The starting design was a nanobody (VHH) modelled against a Nudix hydrolase domain-containing protein from Actinomycetes.

Target sequence: MAIDSVSPHGPTAAAGVAVFNGSGSLLLGRHAHDDRWATFGGSVEAGESTQVAALREVREEAGLPLGDLEMFGTFGGSPIYTVQYADGSSESYTVTMFGHVMCREVRPRPDGIEILECRWFTPDDLEAAILAEDMAEIVPAALDWFRSRRARPDS

Starting nanobody: EVQLVESGGGLVQPGGSLRLSCAASGFIFSSNSMSWVRQAPGKGLEWVSYISSDGSYTNYADSVKGRFTISRDNSKNTLYLQMNSLRAEDTASYYCARLVGSFGILDVWGQGTLVTVSS

Here is the predicted structure of the unmutated complex.
């Protein structure tokens, strides 16, 4: 019986996307597992790039067939980005985040299983929202990314 | 300090049933979503099921839907997996894991319990 002599290795890479409309509102999903609002995303599969994973996850979770994404941050290395195994070992995991500005309205469709509801949040709405804990770092970075794009001259 | 300990695995014939338990300690169990994940001999990890913190939402892999039931008793800090109509392909080590954050990462793992389905 050799199958349990090696600890499992859960996923240690994830990717997601922050979707904005032209007015600067951020699209979030209410996740069934914690009933909190968060961006779309999930684990990177074997042989998959982080960009491909982000596109796949937002299509699966919100029904959005997005195009080009722009990376705005990589999150990891903090105590909250840690996987702990029964043998006492641990690993760090990372989340790569992409931004997208949706210029044409496509109605999001929550999958009804993992994502119960999709909703647009203005920056003011976000201050009152019950966000997932990992959004404390990710949402402000997404807002900064969106603002930086709008401030750029025609590049 | 955070621990998950699975039990209830064993040898069972095809068509049989088993109930797995996972005892949680070192964290507020009732505030956390939980998953079962399995690994068949020589194969990768396969997600099996999850349950929300209050038990109100559950989901299953297609391979087990209708045969397996995830549940929890928050007063006992225990997660369960009821496995019915077992098949040879359900032979695996079954791991209890805590789901955290927004990206499907399981951040705390138990040691696993072996289920063998064989004639």
């Amino acid at each position: 019986m050799a199958i349990d002599s090696v600890s499992p290795h859960g996923p240690t890479a994830a990717a997601g996307v922050a979707v904005f409309n032209g007015s600067g509102s951020l699209l979030l999903g209410r996740h069934a597992h914690d009933d909190r609002w968060a961006t779309f995303g999930g684990s990177v599969e074997a042989g998959e790039s982080t960009q491909v994973a982000a596109l796949r996850e937002v299509r699966e979770e919100a029904g959005l067939p997005l195009g080009d994404l722009e990376m705005f941050g990589t999150f990891g290395g903090s105590p909250i980005y840690t996987v702990q195994y029964a043998d006492g070992s641990s690993e760090s995991y990372t989340v790569t985040m992409f931004g997208h500005v949706m210029c044409r309205e496509v109605r999001p469709r929550p999958d009804g299983i993992e994502i119960l509801e999709c909703r647009w949040f203005t920056p003011d709405d976000l201050e009152a929202a019950i966000l997932a804990e990992d959004m404390a770092e990710i949402v402000p970075a997404a807002l900064d990314w969106f603002r930086s794009r709008r401030a750029r001259p025609d590049s | 300090e955070v621990q998950l300990v699975e039990s209830g695995g064993g040898l069972v014939q095809p068509g049989g049933s088993l109930r797995l338990s996972c005892a949680a300690s070192g964290f507020i169990f009732s505030s956390n979503s939980m998953s079962w994940v399995r690994q068949a001999p020589g194969k990768g990890l396969e997600w099996v099921s999850y349950i929300s913190s209050d038990g109100s939402y559950t989901n299953y892999a297609d391979s087990v839907k209708g045969r397996f039931t995830i549940s929890r008793d928050n007063s006992k800090n225990t997660l369960y997996l009821q496995m019915n109509s077992l098949r040879a392909e359900d032979t695996a080590s079954y791991y209890c894991a805590r789901l955290v954050g927004s990206f499907g990462i399981l951040d705390v793992w138990g040691q696993g319990t072996l289920v063998t389905v064989s004639s």

Every structure and effect on binding described here was computed, not measured. Numbering runs sequentially along each chain and follows no antibody scheme.

The binder's CDR3 set Phe103 among the target's Ala14, Val95, Met97, Met135 and Ile138. Nearby, binder Ser102 hydrogen-bonded to target Asp134, and binder Ile105 lay against target Pro11, Ala14 and Tyr93. All three CDRs converged on a target loop residue, His33. Elsewhere, the binder's Asp107 and framework Trp109 paired their backbones with that of target Gln84, while framework side chains gathered around target Pro8. Each round was compared with the baseline, the best design up to that point.

## Round 1: F103S/D107Y

The F103S/D107Y variant was predicted to bind far worse, and it could not be placed reliably on the target. Serine lacks the ring with which binder Phe103 filled a largely hydrophobic pocket, a plausible cause of the loss. However, tyrosine arrived simultaneously at the binder position paired with target Gln84 and may also have contributed.

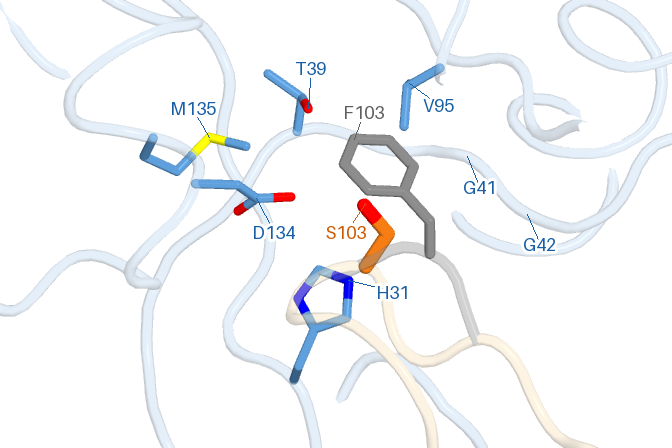
The F103S change is shown with the old side chain in gray, the new one in orange and target residues, including Val95, Asp134 and Met135, in blue. Here and below, any dashes link polar atoms that lie close in one sampled model; the text goes by what most predictions agree on, which may be fewer bonds.

## Round 2: S102H/I105L

This round examined S102H/I105L, which greatly diminished predicted binding. No dependable binding geometry emerged. Binder Ser102 had bonded to target Asp134 through both backbone and hydroxyl, an arrangement that a bulky histidine may have crowded. Leucine kept binder position 105 hydrophobic but moved the branch point of its side chain.

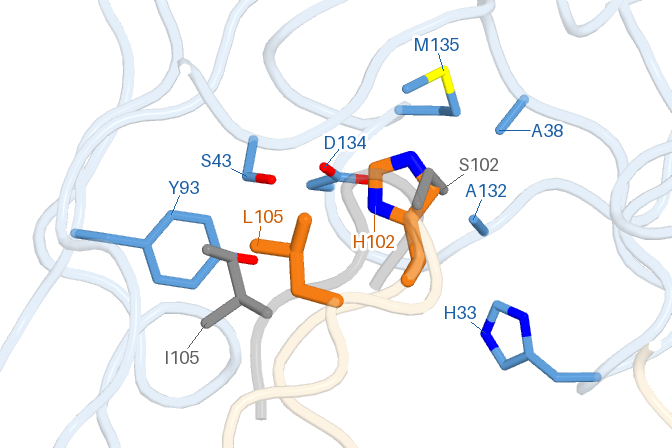
S102H/I105L is shown with target His33, Ser43, Tyr93 and Asp134.

## Round 3: S33N/G101E

With S33N/G101E, the binder's modelled hold loosened sharply, leaving its position uncertain. The binder's Ser33 and Gly101 had both hydrogen-bonded to target His33. Larger residues may have fitted poorly there, and glutamate would have brought negative charge near target Asp134.

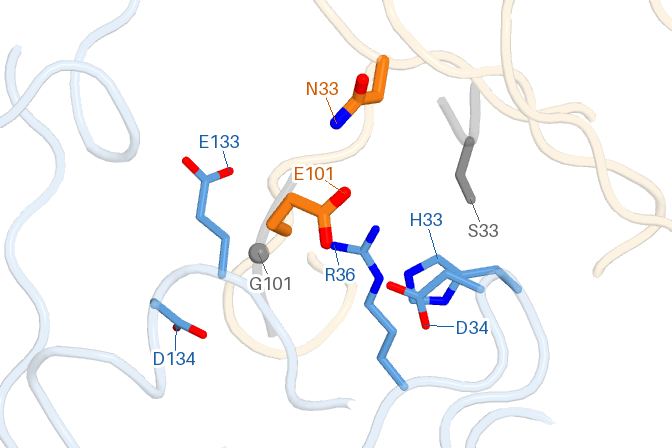
S33N/G101E appears beside target His33, Asp34, Glu133 and Asp134.

## Round 4: S53T/Y57H

For the S53T/Y57H variant, the computed interface improved, and both changes entered the baseline. Binder Ser53 had only grazed target His33, whereas Thr53 formed a backbone-to-backbone hydrogen bond with it and rested against target Asp34. Binder His57 kept the tyrosine's contacts with target Ala32 and Leu116.

Elsewhere, binder Val100 settled against target Tyr93, and binder Ser33 lost its bond to the target's His33 backbone. Threonine's extra methyl group may have helped seat CDR2 on this loop, although neither change was tested alone.

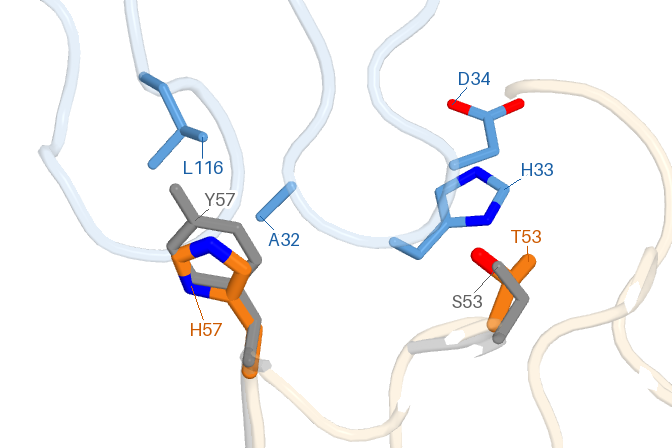
S53T/Y57H is drawn with target Ala32, His33, Asp34 and Leu116.

## Round 5: Y50F/D107E

Next came Y50F/D107E, which diminished predicted binding. Without its hydroxyl, the binder's ring at position 50 contacted target Ala32 in place of His33, and binder Ser52 and Thr53 lost their contacts with that loop. Binder Glu107 lay against target Gln84 and bonded to its backbone through the side chain, replacing the earlier backbone pairing. Either rearrangement could account for the decline.

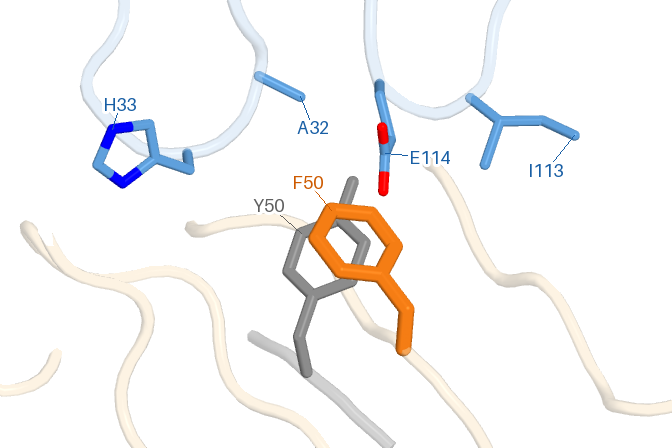
Y50F is shown among target Ala32, His33, Ile113 and Glu114.

## Round 6: Y50F/S102E

With Y50F/S102E, the predicted hold became far looser, and no trustworthy placement was found. The phenylalanine was shared with the previous round, so the steeper fall cast suspicion on binder Glu102. It put a carboxylate where serine had bonded to target Asp134, probably exchanging attraction for repulsion.

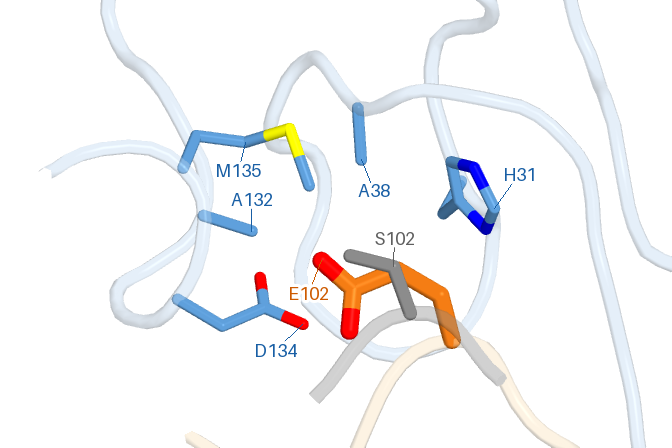
S102E appears with target His31, Ala132, Asp134 and Met135.

## Round 7: S52Y/D107G

The S52Y/D107G variant was computed to bind worse. Binder Gly107 retained the backbone bond to target Gln84, which needed no side chain. Binder Tyr52 met target Ala32, whereas serine had touched His33. Binder Thr53 lost its contacts, and binder Ser33 switched its bond from the ring of target His33 to the backbone. The bulky tyrosine may have shifted CDR2 against the loop.

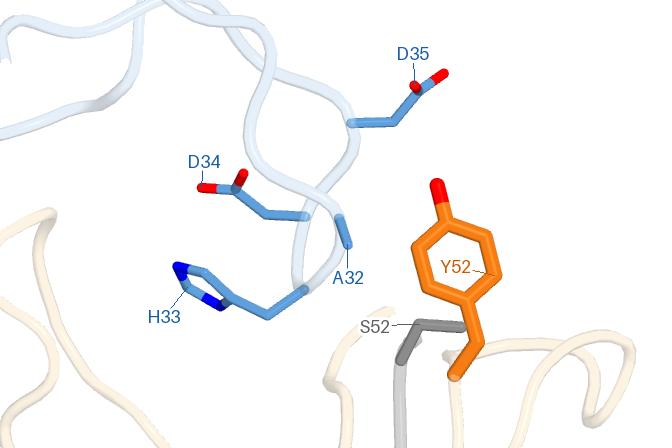
S52Y is drawn beside target Ala32, His33, Asp34 and Asp35.

## Round 8: G101N/F103I

Here the changes were G101N/F103I, and predicted binding fell steeply. The complex had no reliable arrangement. Isoleucine is hydrophobic, but its short, branched shape may not have spanned the pocket as binder Phe103 did. Asparagine also added bulk at binder position 101, whose backbone had bonded to target His33.

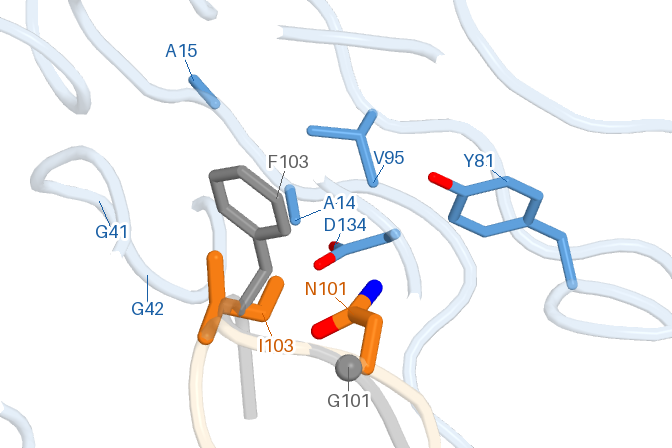
G101N/F103I is shown with target Ala14, Gly41, Val95 and Asp134.

## Round 9: L99P/I105L

With L99P/I105L, the modelled grip weakened greatly. Binder Pro99 still touched target His33, but the binder's Ser33, Ser52 and Thr53 all lost interactions with that residue, perhaps because proline constrained the base of CDR3. Binder Leu105 kept target Tyr93 while trading Pro11 and Ala14 for Val83, suggesting that even an isomer can sit differently.

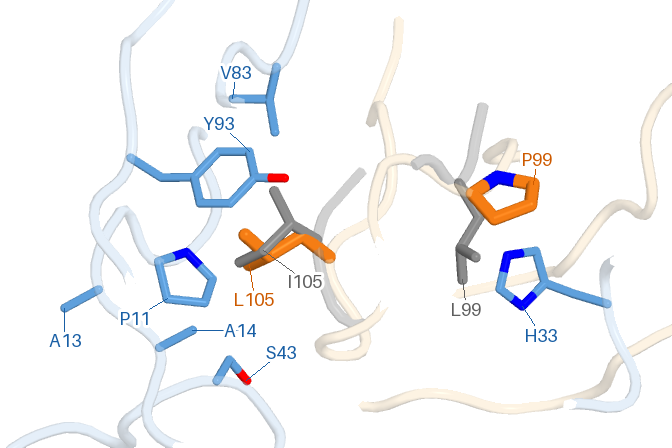
L99P/I105L appears with target Pro11, Ala14, His33, Val83 and Tyr93.

## Round 10: G101S/S102G

For the G101S/S102G variant, the predicted interface was far worse. Swapping these binder neighbors removed their hydrogen bonds to target His33 and Asp134 and left only glancing contacts. Binder Ser52 and Thr53 also lost their hold on the target loop. A hydroxyl moved along by one residue apparently could not do the same job.

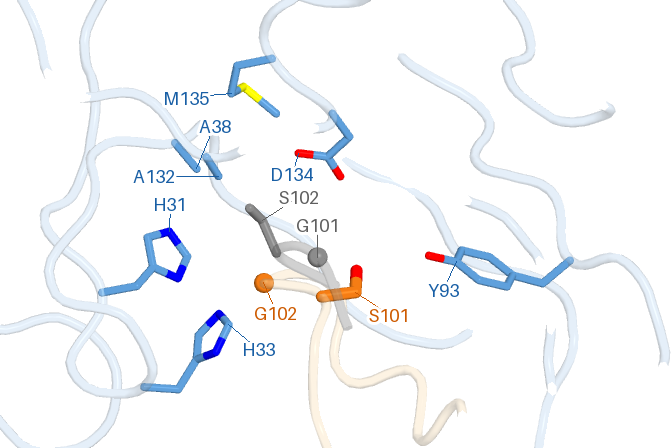
G101S/S102G is drawn with target His31, His33, Tyr93 and Asp134.

## Round 11: S56I/V100G

This round examined S56I/V100G, which enhanced predicted binding and was carried forward. Neither serine nor isoleucine at binder position 56 made a consistent target contact, and binder Gly100 only brushed target Tyr93, where valine had packed. Binder Ile105 gained target Thr12, but binder Gly101 lost its bond to target His33, and binder Phe103 lost target Ala15 and Gly42. These contacts did not explain the improvement.

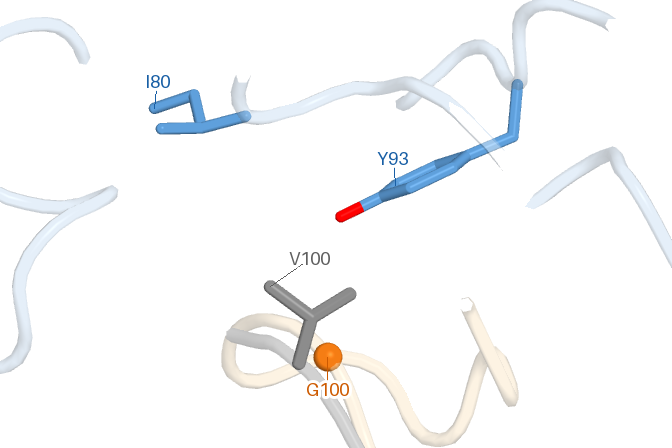
V100G is shown near target Ile80 and Tyr93.

## Round 12: L106W/D107I

With L106W/D107I, the computed hold loosened severely. Little changed locally: binder Trp106 skimmed target Val83 as leucine had, and binder Ile107 kept the backbone bond to target Gln84. The losses lay farther away, between target His33 and the binder's Ser33, Ser52 and Thr53. The larger residues may have tilted the binder, but the contacts showed no direct cause.

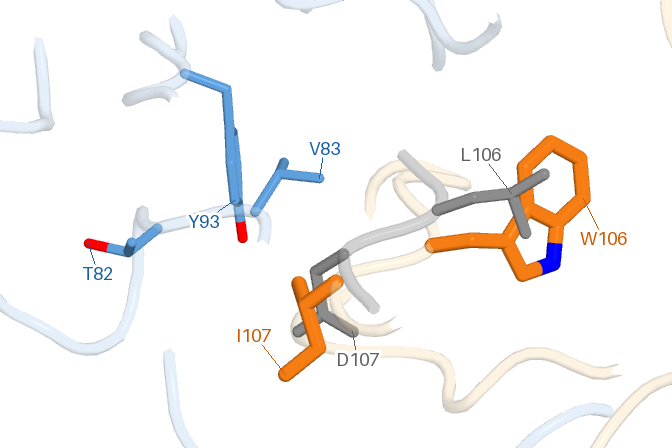
L106W/D107I appears beside target Thr82, Val83 and Tyr93.

## Round 13: S102F/I105F

The S102F/I105F variant was predicted to bind much worse and had no credible docked position. Phenylalanine at binder position 102 could not supply serine's hydroxyl bond to target Asp134. The other new ring replaced binder Ile105, which had fitted against target Pro11, Thr12, Ala14 and Tyr93, so crowding was possible at both sites.

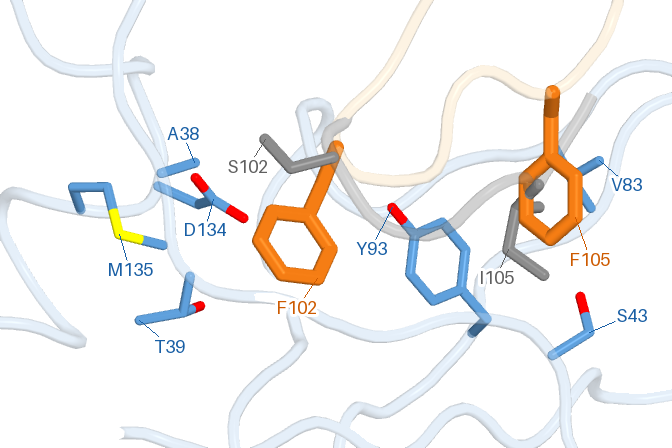
S102F/I105F is drawn with target Ser43, Val83, Tyr93 and Asp134.

## Round 14: S33G/Y50W

The next pair, S33G/Y50W, enhanced modelled binding and joined the baseline. Binder Trp50 spread across target Ala32, His33 and Glu114, where tyrosine had rested only on His33. Binder Gly33 gave up serine's hydrogen bond and packing with that histidine, while binder Asn59 regained contact with target Ile113. The broader ring probably covered the surface better, and glycine may have made room, but their effects were not separated.

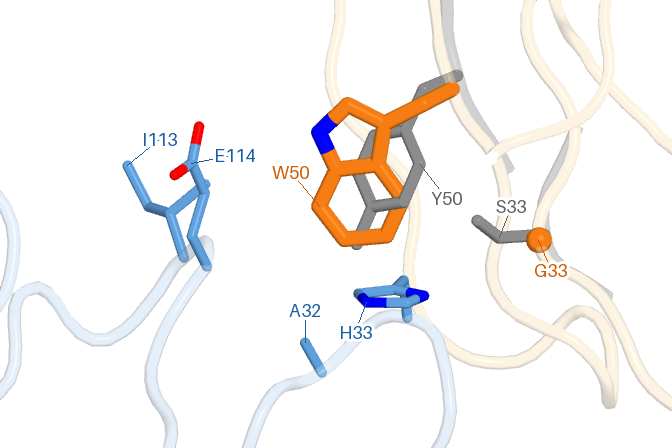
S33G/Y50W is shown with target Ala32, His33, Ile113 and Glu114.

## Round 15: T53W/I105H

With T53W/I105H, the predicted hold was about the same, so the baseline stood. Binder Trp53 kept the backbone bond to target His33 and extended along the loop to Asp35. Binder His105 bonded to the backbone of target Pro11 and stayed against Tyr93 but left Ala14. Binder Phe103 lost its backbone bond to target Ser43, so gains and losses may have cancelled.

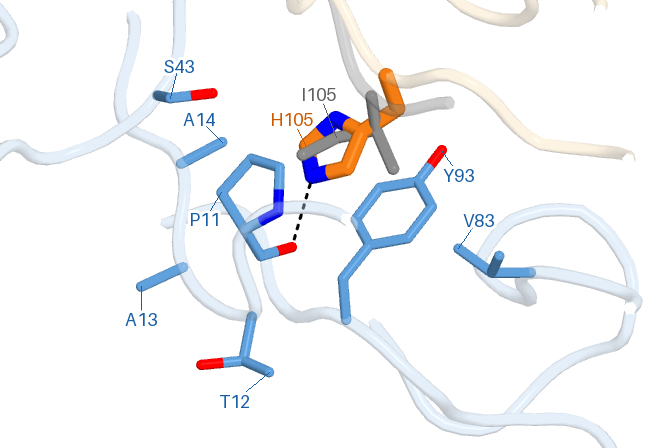
I105H appears among target Pro11, Ala14, Ser43 and Tyr93.

## Round 16: T53S/V108A

The T53S/V108A variant was computed to bind much like the baseline and was not kept. Binder Ser53 retained the backbone pairing with target His33, exchanging contact with Asp34 for a hydroxyl bond to the His33 backbone. That pairing therefore did not require threonine in this setting. Binder Ala108, like valine, scarcely reached target Gln84.

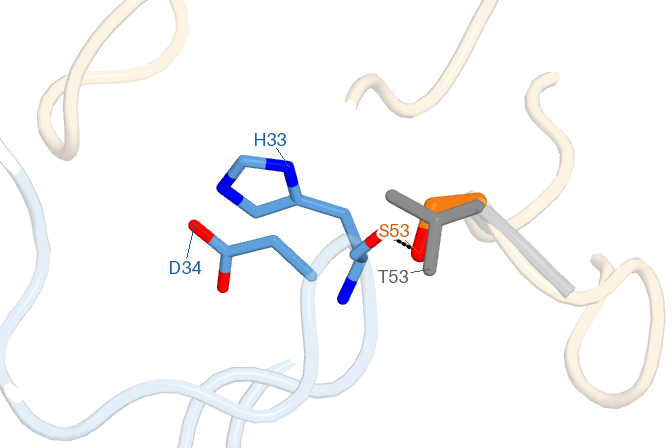
T53S is drawn beside target His33 and Asp34.

## Round 17: G33N/G100L

Here G33N/G100L was examined, and predicted binding was greatly diminished. Binder Asn33 found no stable partner where glycine had grazed target His33, and binder Leu100 made only faint contact with target Ile80 and Tyr93. Binder Trp50 lost target Ala32. Replacing the glycines may have cost room or backbone freedom, but these modest contact differences did not explain so large a fall.

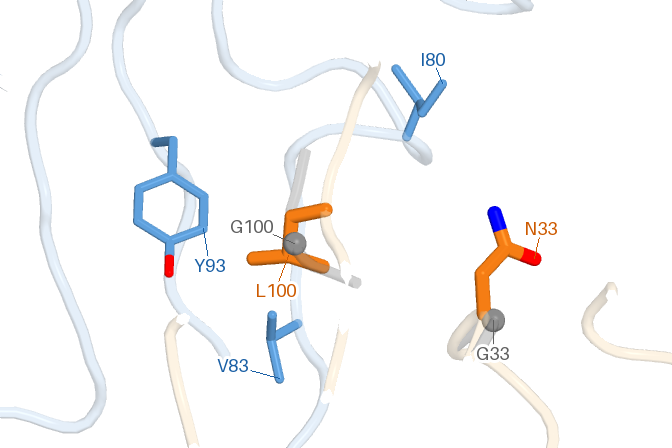
G33N/G100L is shown near target Ile80, Val83 and Tyr93, with the old binder laid onto the new pose.

## The resulting design

The best design came from round 14. It carried S33G/Y50W/S53T/S56I/Y57H/V100G and was predicted to bind far better than the start.

Final nanobody: EVQLVESGGGLVQPGGSLRLSCAASGFIFSSNGMSWVRQAPGKGLEWVSWISTDGIHTNYADSVKGRFTISRDNSKNTLYLQMNSLRAEDTASYYCARLGGSFGILDVWGQGTLVTVSS

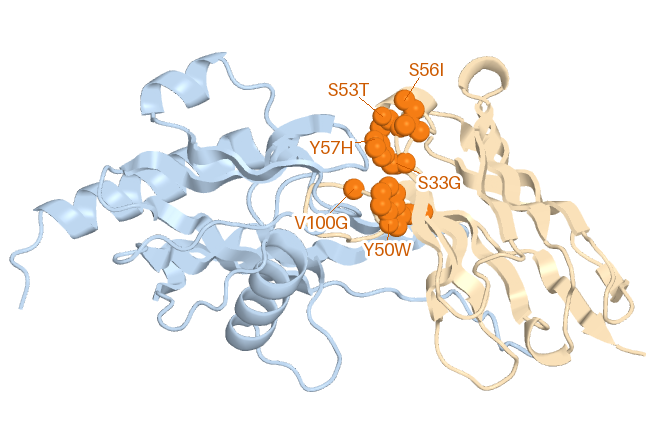
The whole final complex is shown with the target in pale blue, the binder in pale orange and side chains that differ from the start as orange spheres.

The predictions favored keeping the binder's CDR3 core: aromatic Phe103 in the hydrophobic pocket, small, hydrogen-bonding Ser102 at target Asp134, and glycine at 101. Every variant altering these fared far worse, though changes always came in pairs. Isoleucine suited binder position 105, and a histidine variant held level, while pairs containing leucine or phenylalanine there did badly.

Around target His33, the predictions favored a broad aromatic ring at binder position 50 together with glycine at 33, a small residue at 52, and a backbone bond from 53, where threonine, serine and tryptophan were all accommodated. The binder's Ile56, His57 and Gly100 arrived in improving pairs, but their individual value remained unclear.

The binder's Asp107 and Trp109 supplied backbone pairing at target Gln84. Every pair replacing Asp107 lowered predicted binding, even when that bond survived. Above all, the predictions favored avoiding bulk or negative charge at binder positions 101 and 102, loss of the ring at 103, and changes that drew CDR2 away from the target's His33 loop.